# A nanobody interface with a Pseudomonas syringae oxidoreductase

Target, a short-chain dehydrogenase/reductase family oxidoreductase from the Pseudomonas syringae group (possibly a single domain): MAYSAAKGAIVQITKSLAEAYAPDNIRVNAVAPGWITTPLLAKIDDQPRIDRLLSRTPMRRFGSAEEVAKVIAFLASDAASFVTGVVLPVDGGYLTSAI

Starting nanobody: QVQLVESGGGLVQPGGSLRLSCAASGSLYSINRMGWYRQAPGKQRELVAHISNGGSTNYADSVKGRFTISRDNAKNTVYLQMNSLKPEDTAVYYCNELSLLLLGGYFIVLQNPDSWGQGTQVTVSS

Predicted structure:
Amino acid sequence: MAYSAAKGAIVQITKSLAEAYAPDNIRVNAVAPGWITTPLLAKIDDQPRIDRLLSRTPMRRFGSAEEVAKVIAFLASDAASFVTGVVLPVDGGYLTSAI
Amino acid sequence: QVQLVESGGGLVQPGGSLRLSCAASGSLYSINRMGWYRQAPGKQRELVAHISNGGSTNYADSVKGRFTISRDNAKNTVYLQMNSLKPEDTAVYYCNELSLLLLGGYFIVLQNPDSWGQGTQVTVSS
Repeated sequence: MAYSAAKGAIVQITKSLAEAYAPDNIRVNAVAPGWITTPLLAKIDDQPRIDRLLSRTPMRRFGSAEEVAKVIAFLASDAASFVTGVVLPVDGGYLTSAI
Repeated sequence: QVQLVESGGGLVQPGGSLRLSCAASGSLYSINRMGWYRQAPGKQRELVAHISNGGSTNYADSVKGRFTISRDNAKNTVYLQMNSLKPEDTAVYYCNELSLLLLGGYFIVLQNPDSWGQGTQVTVSS
């Protein structure tokens, strides 16, 4: 409940900032990373937990910091010149999983 | 609101080095991160390196180990040291603010398309 409310607030903040800054030609978007490989995560020796995380990720793998960084770079570039107010998951489909 | 002036480009041979400078002035929405971008003919502008106010750096894989981004906060200047240059590094190089806020695990990205300067040309050829 509190977790979902906090994520909803970040979505609304992104949209509100995009609307407020649009007259100044400033675009505002957000990237929502899913489960990303880090050195610390790579050392986890808890296969049942890893399997559970992967089972909820349609692409069946963790993402990389580089994959997240490339999406950030896209949103900052001219390729995204008409994109504002979006929250873009970079999560291998995790947020689309049923529960 | 922000004015950015790039300099230091030129013509160099493969394997050569250049140091680009970016002087920033004016009011910034966020001064935590500055980035170097490049645009080769016929391609979209791409982010090649960025640095936070505290000095934390990130590089595109294509330049990692060869380029070094740095900043001098007293001069409001960001640098890109480019070593071991290759013909594929040929592009117009731009600097810009990468306004990147971390909030609740989300990265909030702000981009002002009117803040781009004219850039500085880097040409790597024999």

The site comprised a target strand and nearby helices. Binder Phe107, Val109 and Gln111, in the CDR3 loop, paired through backbone hydrogen bonds with target Val31, Asn29 and Arg27, respectively. Other CDR3 side chains met the target helices bearing Ile10 and Ile72, and binder framework Arg45 formed a salt bridge with target Asp78.

All structures and changes in binding described here were predicted by computation, and none was measured. Each candidate carried binder mutations made on the template, meaning the best design up to that point. Numbering is sequential along each chain and follows no antibody scheme.

## The CDR3 strand and its neighbours

The first candidate combined leucine 98 to alanine with glutamine 111 to glutamate. Leu98 had grazed target Ala76, while Gln111 had rested against target Arg27 and Ala76. The candidate came out about level in the prediction, and the template was kept. Ala98 had no lasting contact and Glu111 preserved the glutamine's contacts, with no salt bridge appearing despite the nearby arginine.

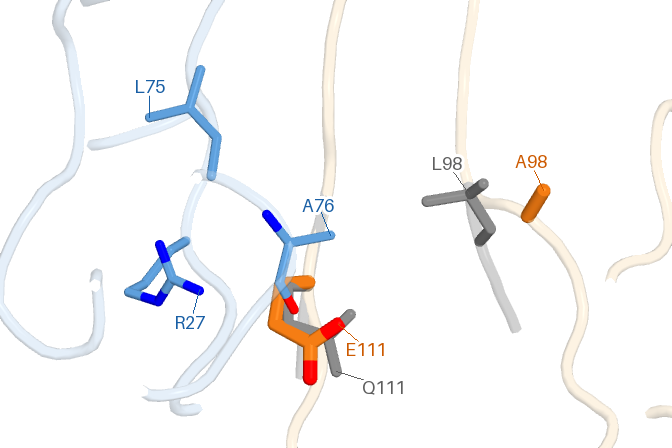
Leucine 98 to alanine and glutamine 111 to glutamate, with old side chains in gray, new ones in orange, and target Arg27, Leu75 and Ala76 in blue. Here and below, any dashes link polar atoms that lie close in one sampled model; only those that persist from model to model count as bonds in the text.

Proline 113 to glutamate replaced a residue lying against target Asn25. This candidate was superior by the score and became the template. Glu113 added a backbone hydrogen bond with Asn25 and a salt bridge with target Arg27, although it also approached the like-charged target Asp78. Proline lacks an amide hydrogen, so its replacement probably helped by extending the strand pairing as well as by supplying a complementary charge.

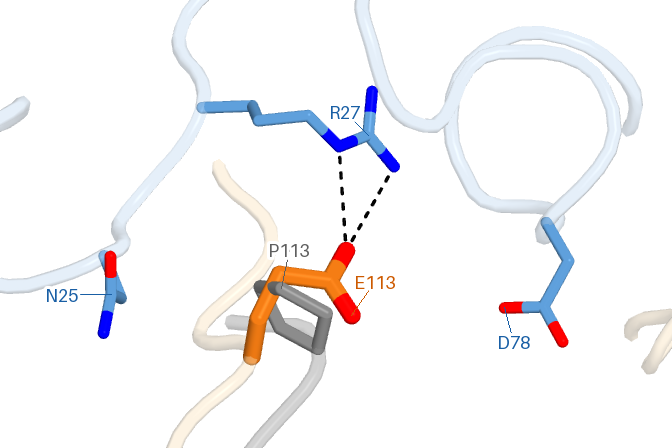
Proline 113 to glutamate, with target Asn25, Arg27 and Asp78.

Tyrosine 106 to serine was paired with phenylalanine 107 to leucine. The tyrosine had contacted target Lys7, Ile10, Ala32 and Val87, and the phenylalanine ring target Pro33, Val68 and Ile72. The prediction hardly moved, and neither mutation was retained. Ser106 touched Ile10 and hydrogen-bonded to Lys7, while Leu107 kept only the backbone bond to target Val31. The new polar contact may have offset some lost packing.

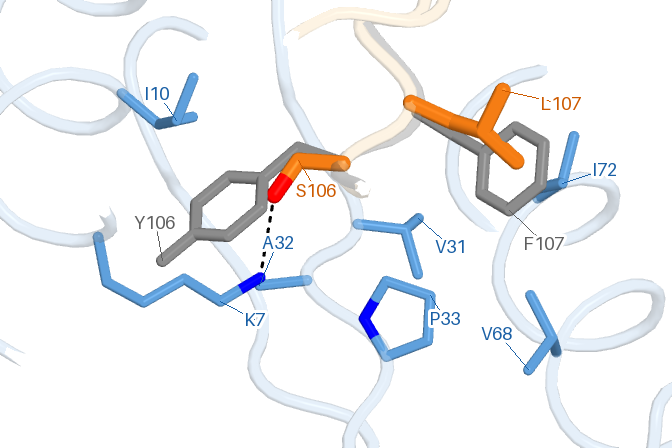
Tyrosine 106 to serine and phenylalanine 107 to leucine, with target Lys7, Ile10, Val31, Pro33 and Ile72.

## The glycines and the far end of CDR3

One candidate carried glycine 104 to arginine, glycine 105 to asparagine and asparagine 112 to glycine. The glycines had brushed target Ile10 and Pro33, respectively, and Asn112 had leaned on target Ile26. It came out far behind in the prediction and was discarded. The binder could not be placed reliably, so no contacts explained the result. A disturbed loop shape was plausible, since glycine permits unusual backbone angles, but no single mutation could be blamed.

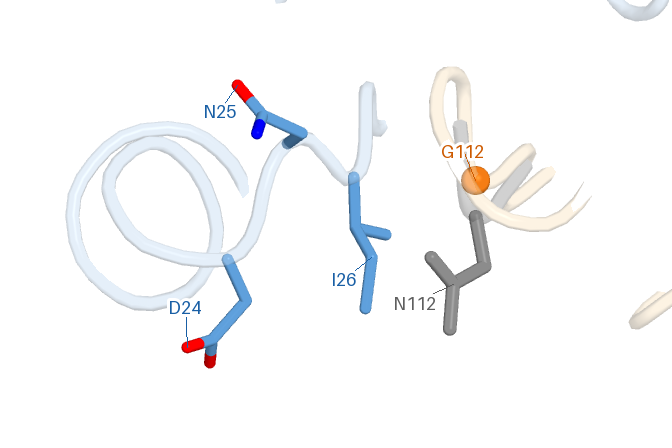
Asparagine 112 to glycine, with target Asp24, Asn25 and Ile26.

Aspartate 114 to asparagine neutralized a residue that had touched and hydrogen-bonded to target Asn25. The result was comparable by the score, leaving the template unchanged. Asn114 kept those contacts and added a hydrogen bond to the backbone of target Asp24, which was apparently worth little on its own.

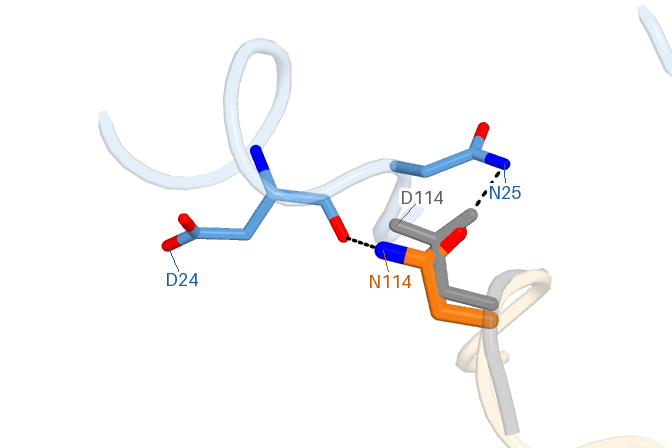
Aspartate 114 to asparagine, with target Asp24 and Asn25.

Glycine 104 to leucine introduced a side chain where there had been only faint contact with target Ile10. Predicted binding stayed much the same, and the glycine remained. Leu104 settled against target Ala6 and Ile10, suggesting room for a larger residue but little reward for filling it.

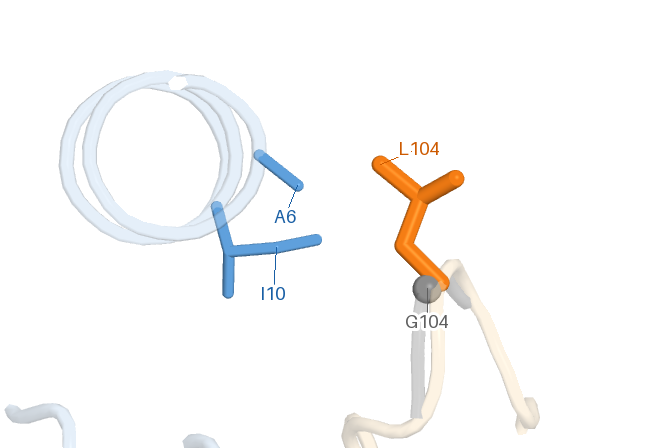
Glycine 104 to leucine, with target Ala6 and Ile10.

## The two flanks of CDR3

Leucine 98 to isoleucine was tested with leucine 100 to lysine. Leu98 had only just reached target Ala76, whereas Leu100 had sat against target Ile72. The pair was inferior by the score and was dropped. Ile98 met Ala76 more fully, but Lys100 scarcely reached Ile72, and binder Gln111 lost a hydrogen bond to the Ala76 backbone. A charge beside this nonpolar helix face may have been costly, although the two mutations were not separated.

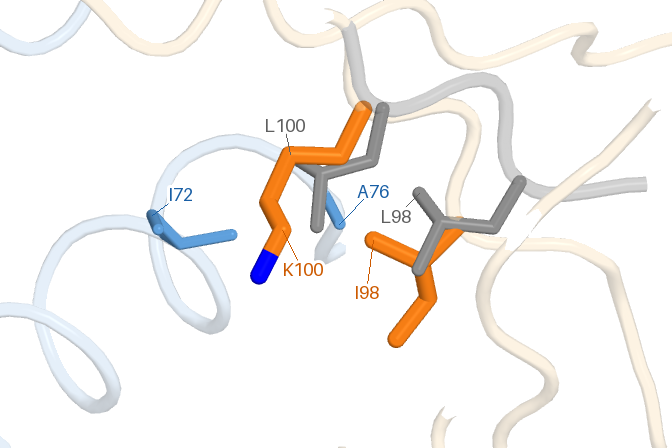
Leucine 98 to isoleucine and leucine 100 to lysine, with target Ile72 and Ala76.

Leucine 110 to glutamate altered a side chain that had contacted target Tyr21, Ile26 and Val28. The candidate finished neither ahead nor behind in the prediction and was not adopted. Glu110 retained only Val28, implying that the leucine's wider contacts contributed little.

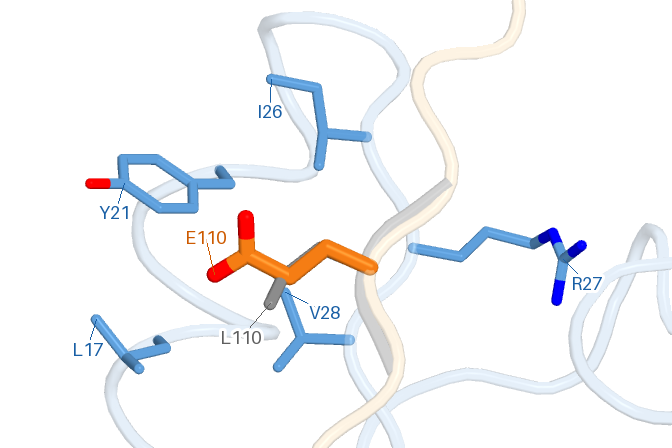
Leucine 110 to glutamate, with target Leu17, Tyr21, Ile26, Arg27 and Val28.

Aspartate 114 to glutamate lengthened the acid that had hydrogen-bonded to target Asn25. By the score there was little difference, so the template stood. Glu114 still lay against Asn25 but without the hydrogen bond, which therefore seemed dispensable.

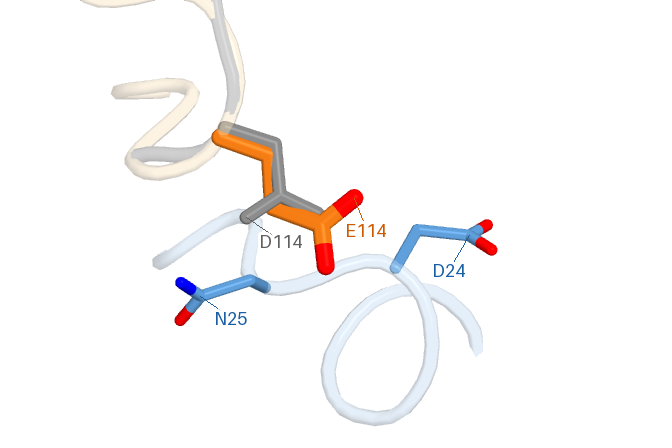
Aspartate 114 to glutamate, with target Asp24 and Asn25.

Leucine 100 to valine shortened the side chain resting on target Ile72. This candidate roughly tied with the template in the prediction and was set aside. Val100 made only glancing contact with Ile72, so loss of that packing alone was unlikely to explain the earlier setback involving lysine.

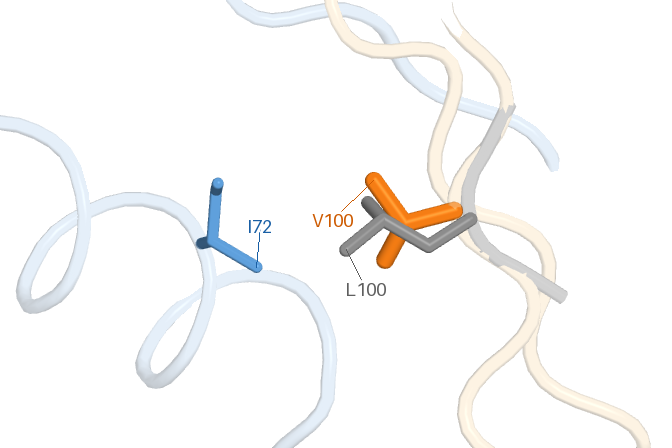
Leucine 100 to valine, with target Ile72.

## Side chains along the paired strand

Glutamine 111 to isoleucine was combined with aspartate 114 to asparagine. Gln111 had paired with and lain against target Arg27 while hydrogen-bonding to the backbone of target Ala76, and Asp114 had bonded to target Asn25. The candidate came out ahead in the prediction, and both mutations entered the template. Ile111 kept the backbone pairing and made nonpolar contact with Ala76, while Asn114 again added a bond to target Asp24. Because Asn114 alone had been neutral, the gain probably came from isoleucine suiting the helix surface, alone or together with the asparagine.

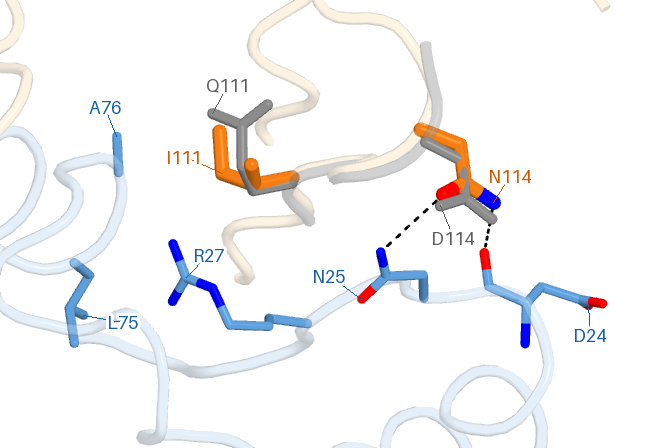
Glutamine 111 to isoleucine and aspartate 114 to asparagine, with target Asp24, Asn25, Arg27, Leu75 and Ala76.

Leucine 110 to serine trimmed a residue that now touched target Ile26 and Val28. The outcome was essentially even by the score, and the template was unchanged. Ser110 kept the Val28 contact, and binder Leu100 regained a contact with target Ile72 that had lapsed in the template. Position 110 again appeared not to need a large hydrophobic group.

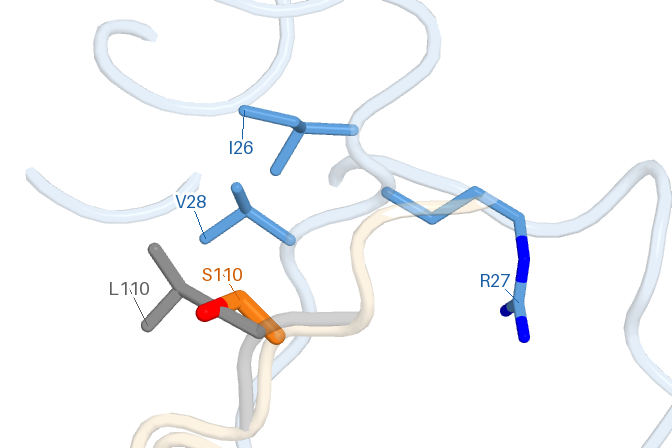
Leucine 110 to serine, with target Ile26, Arg27 and Val28.

Valine 109 to histidine changed a residue whose backbone had paired with target Asn29 and whose side chain had met target Ile72. The candidate was markedly inferior by the score and was rejected. His109 preserved the backbone bond but contacted target Asn29 and Leu75 instead of Ile72. The larger, more polar ring probably fitted poorly between strand and helix.

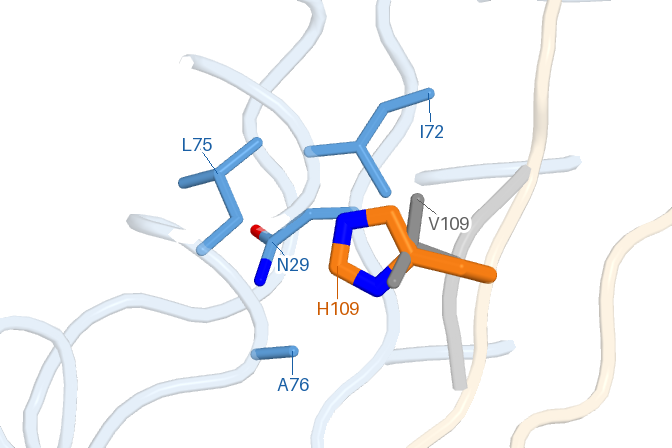
Valine 109 to histidine, with target Asn29, Ile72, Leu75 and Ala76.

## CDR1, CDR2 and the middle of CDR3

Methionine 34 to isoleucine in CDR1 and asparagine 58 to tyrosine in CDR2 accompanied leucine 110 to serine. Met34 had made no persistent target contact, Asn58 had skimmed target Ala69, and Leu110 had touched target Ile26 and Val28. In the prediction this combination came out ahead, and it became the template. Tyr58 lay across target Ala69 and Ala73, Ile34 stayed out of contact, and Ser110 kept Val28. Small alanines leave a shallow surface that an aromatic ring can cover, making tyrosine a plausible source of the gain. Serine alone had been neutral, but an indirect contribution from Ile34 could not be excluded.

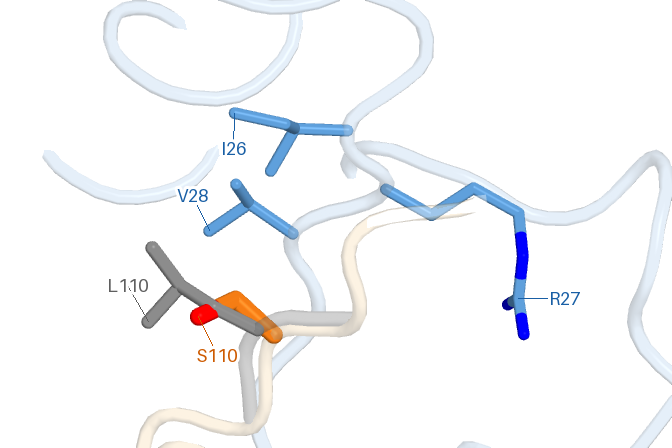
Leucine 110 to serine within the combined candidate, with target Ile26, Arg27 and Val28.

Isoleucine 108 to leucine reshaped a side chain in loose contact with target Ile10, Thr14, Val28, Asn29 and Ala30. The score did not distinguish it from the template, which was retained. Leu108 rested on Ala30, and these similarly sized nonpolar residues seemed interchangeable here.

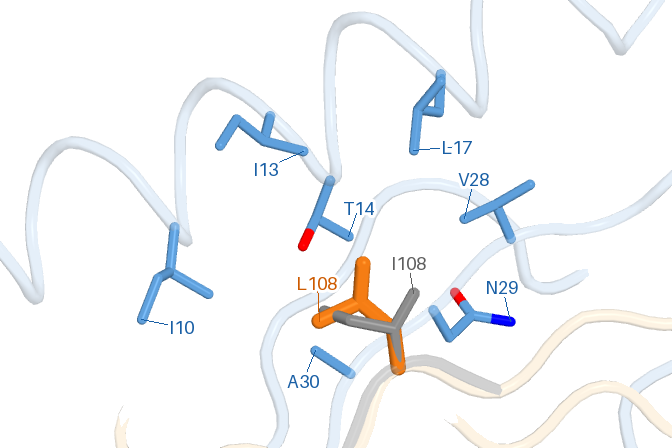
Isoleucine 108 to leucine, with target Ile10, Thr14, Val28, Asn29 and Ala30.

Glycine 104 to arginine was joined by serine 110 to alanine. The Gly104 backbone had hydrogen-bonded to target Lys7, and Ser110 had contacted target Val28. The candidate came out level in the prediction and was not carried forward. Arg104 merely grazed target Ala6, and Ala110 lightly met target Ile26, Arg27 and Val28. This tolerance suggested that Arg104 alone had not caused the large decline seen when positions 105 and 112 changed with it.

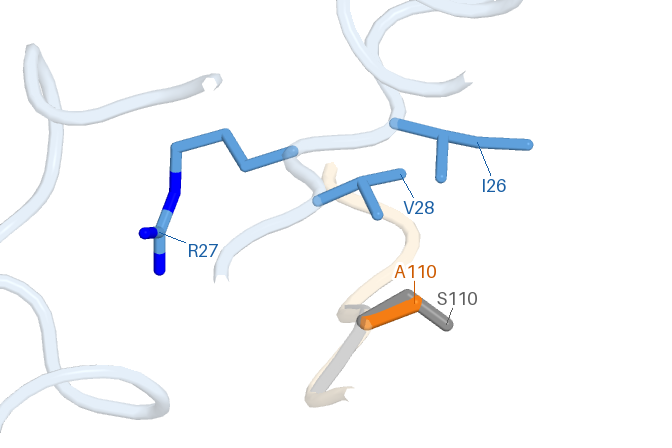
Serine 110 to alanine, with target Ile26, Arg27 and Val28.

## The whole interface

The best design overall was: QVQLVESGGGLVQPGGSLRLSCAASGSLYSINRIGWYRQAPGKQRELVAHISNGGSTYYADSVKGRFTISRDNAKNTVYLQMNSLKPEDTAVYYCNELSLLLLGGYFIVSINENSWGQGTQVTVSS

It differed from the start by Ile34, Tyr58, Ser110, Ile111, Glu113 and Asn114. It came out far ahead of the starting nanobody in the prediction, and its interface was modelled with confidence.

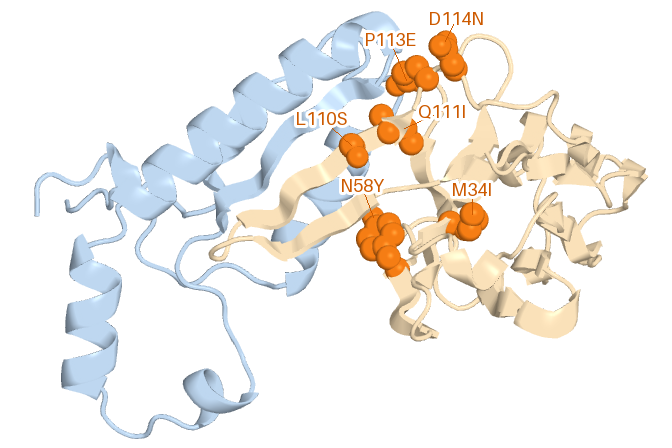
The final complex, with the target in pale blue, the binder in pale orange and side chains that differ from the start as orange spheres.

The predictions favored a CDR3 that paired with the target backbone from Val31 to Asn25 through binder positions 107, 109, 111 and 113. Along it they preferred a compact nonpolar valine at 109, isoleucine at 111 (adopted with Asn114), and glutamate at 113 within reach of target Arg27. The target helix face from Ala69 to Ala76 suited nonpolar or aromatic partners, namely binder Leu47, Leu98, Leu100 and probably Tyr58. Binder framework Arg45, Asp61 and Lys64 formed salt bridges with target Asp78, Lys70 and Glu66, respectively, though their importance was untested.

Binder positions 104, 108, 110 and 114 tolerated substitution, as did the aromatic pair at 106 and 107. The predictions argued against a bulky polar residue such as histidine at 109 and, less certainly because the mutations came in groups, against lysine at 100 with isoleucine at 98, or changing the glycine pattern at 104, 105 and 112 all at once.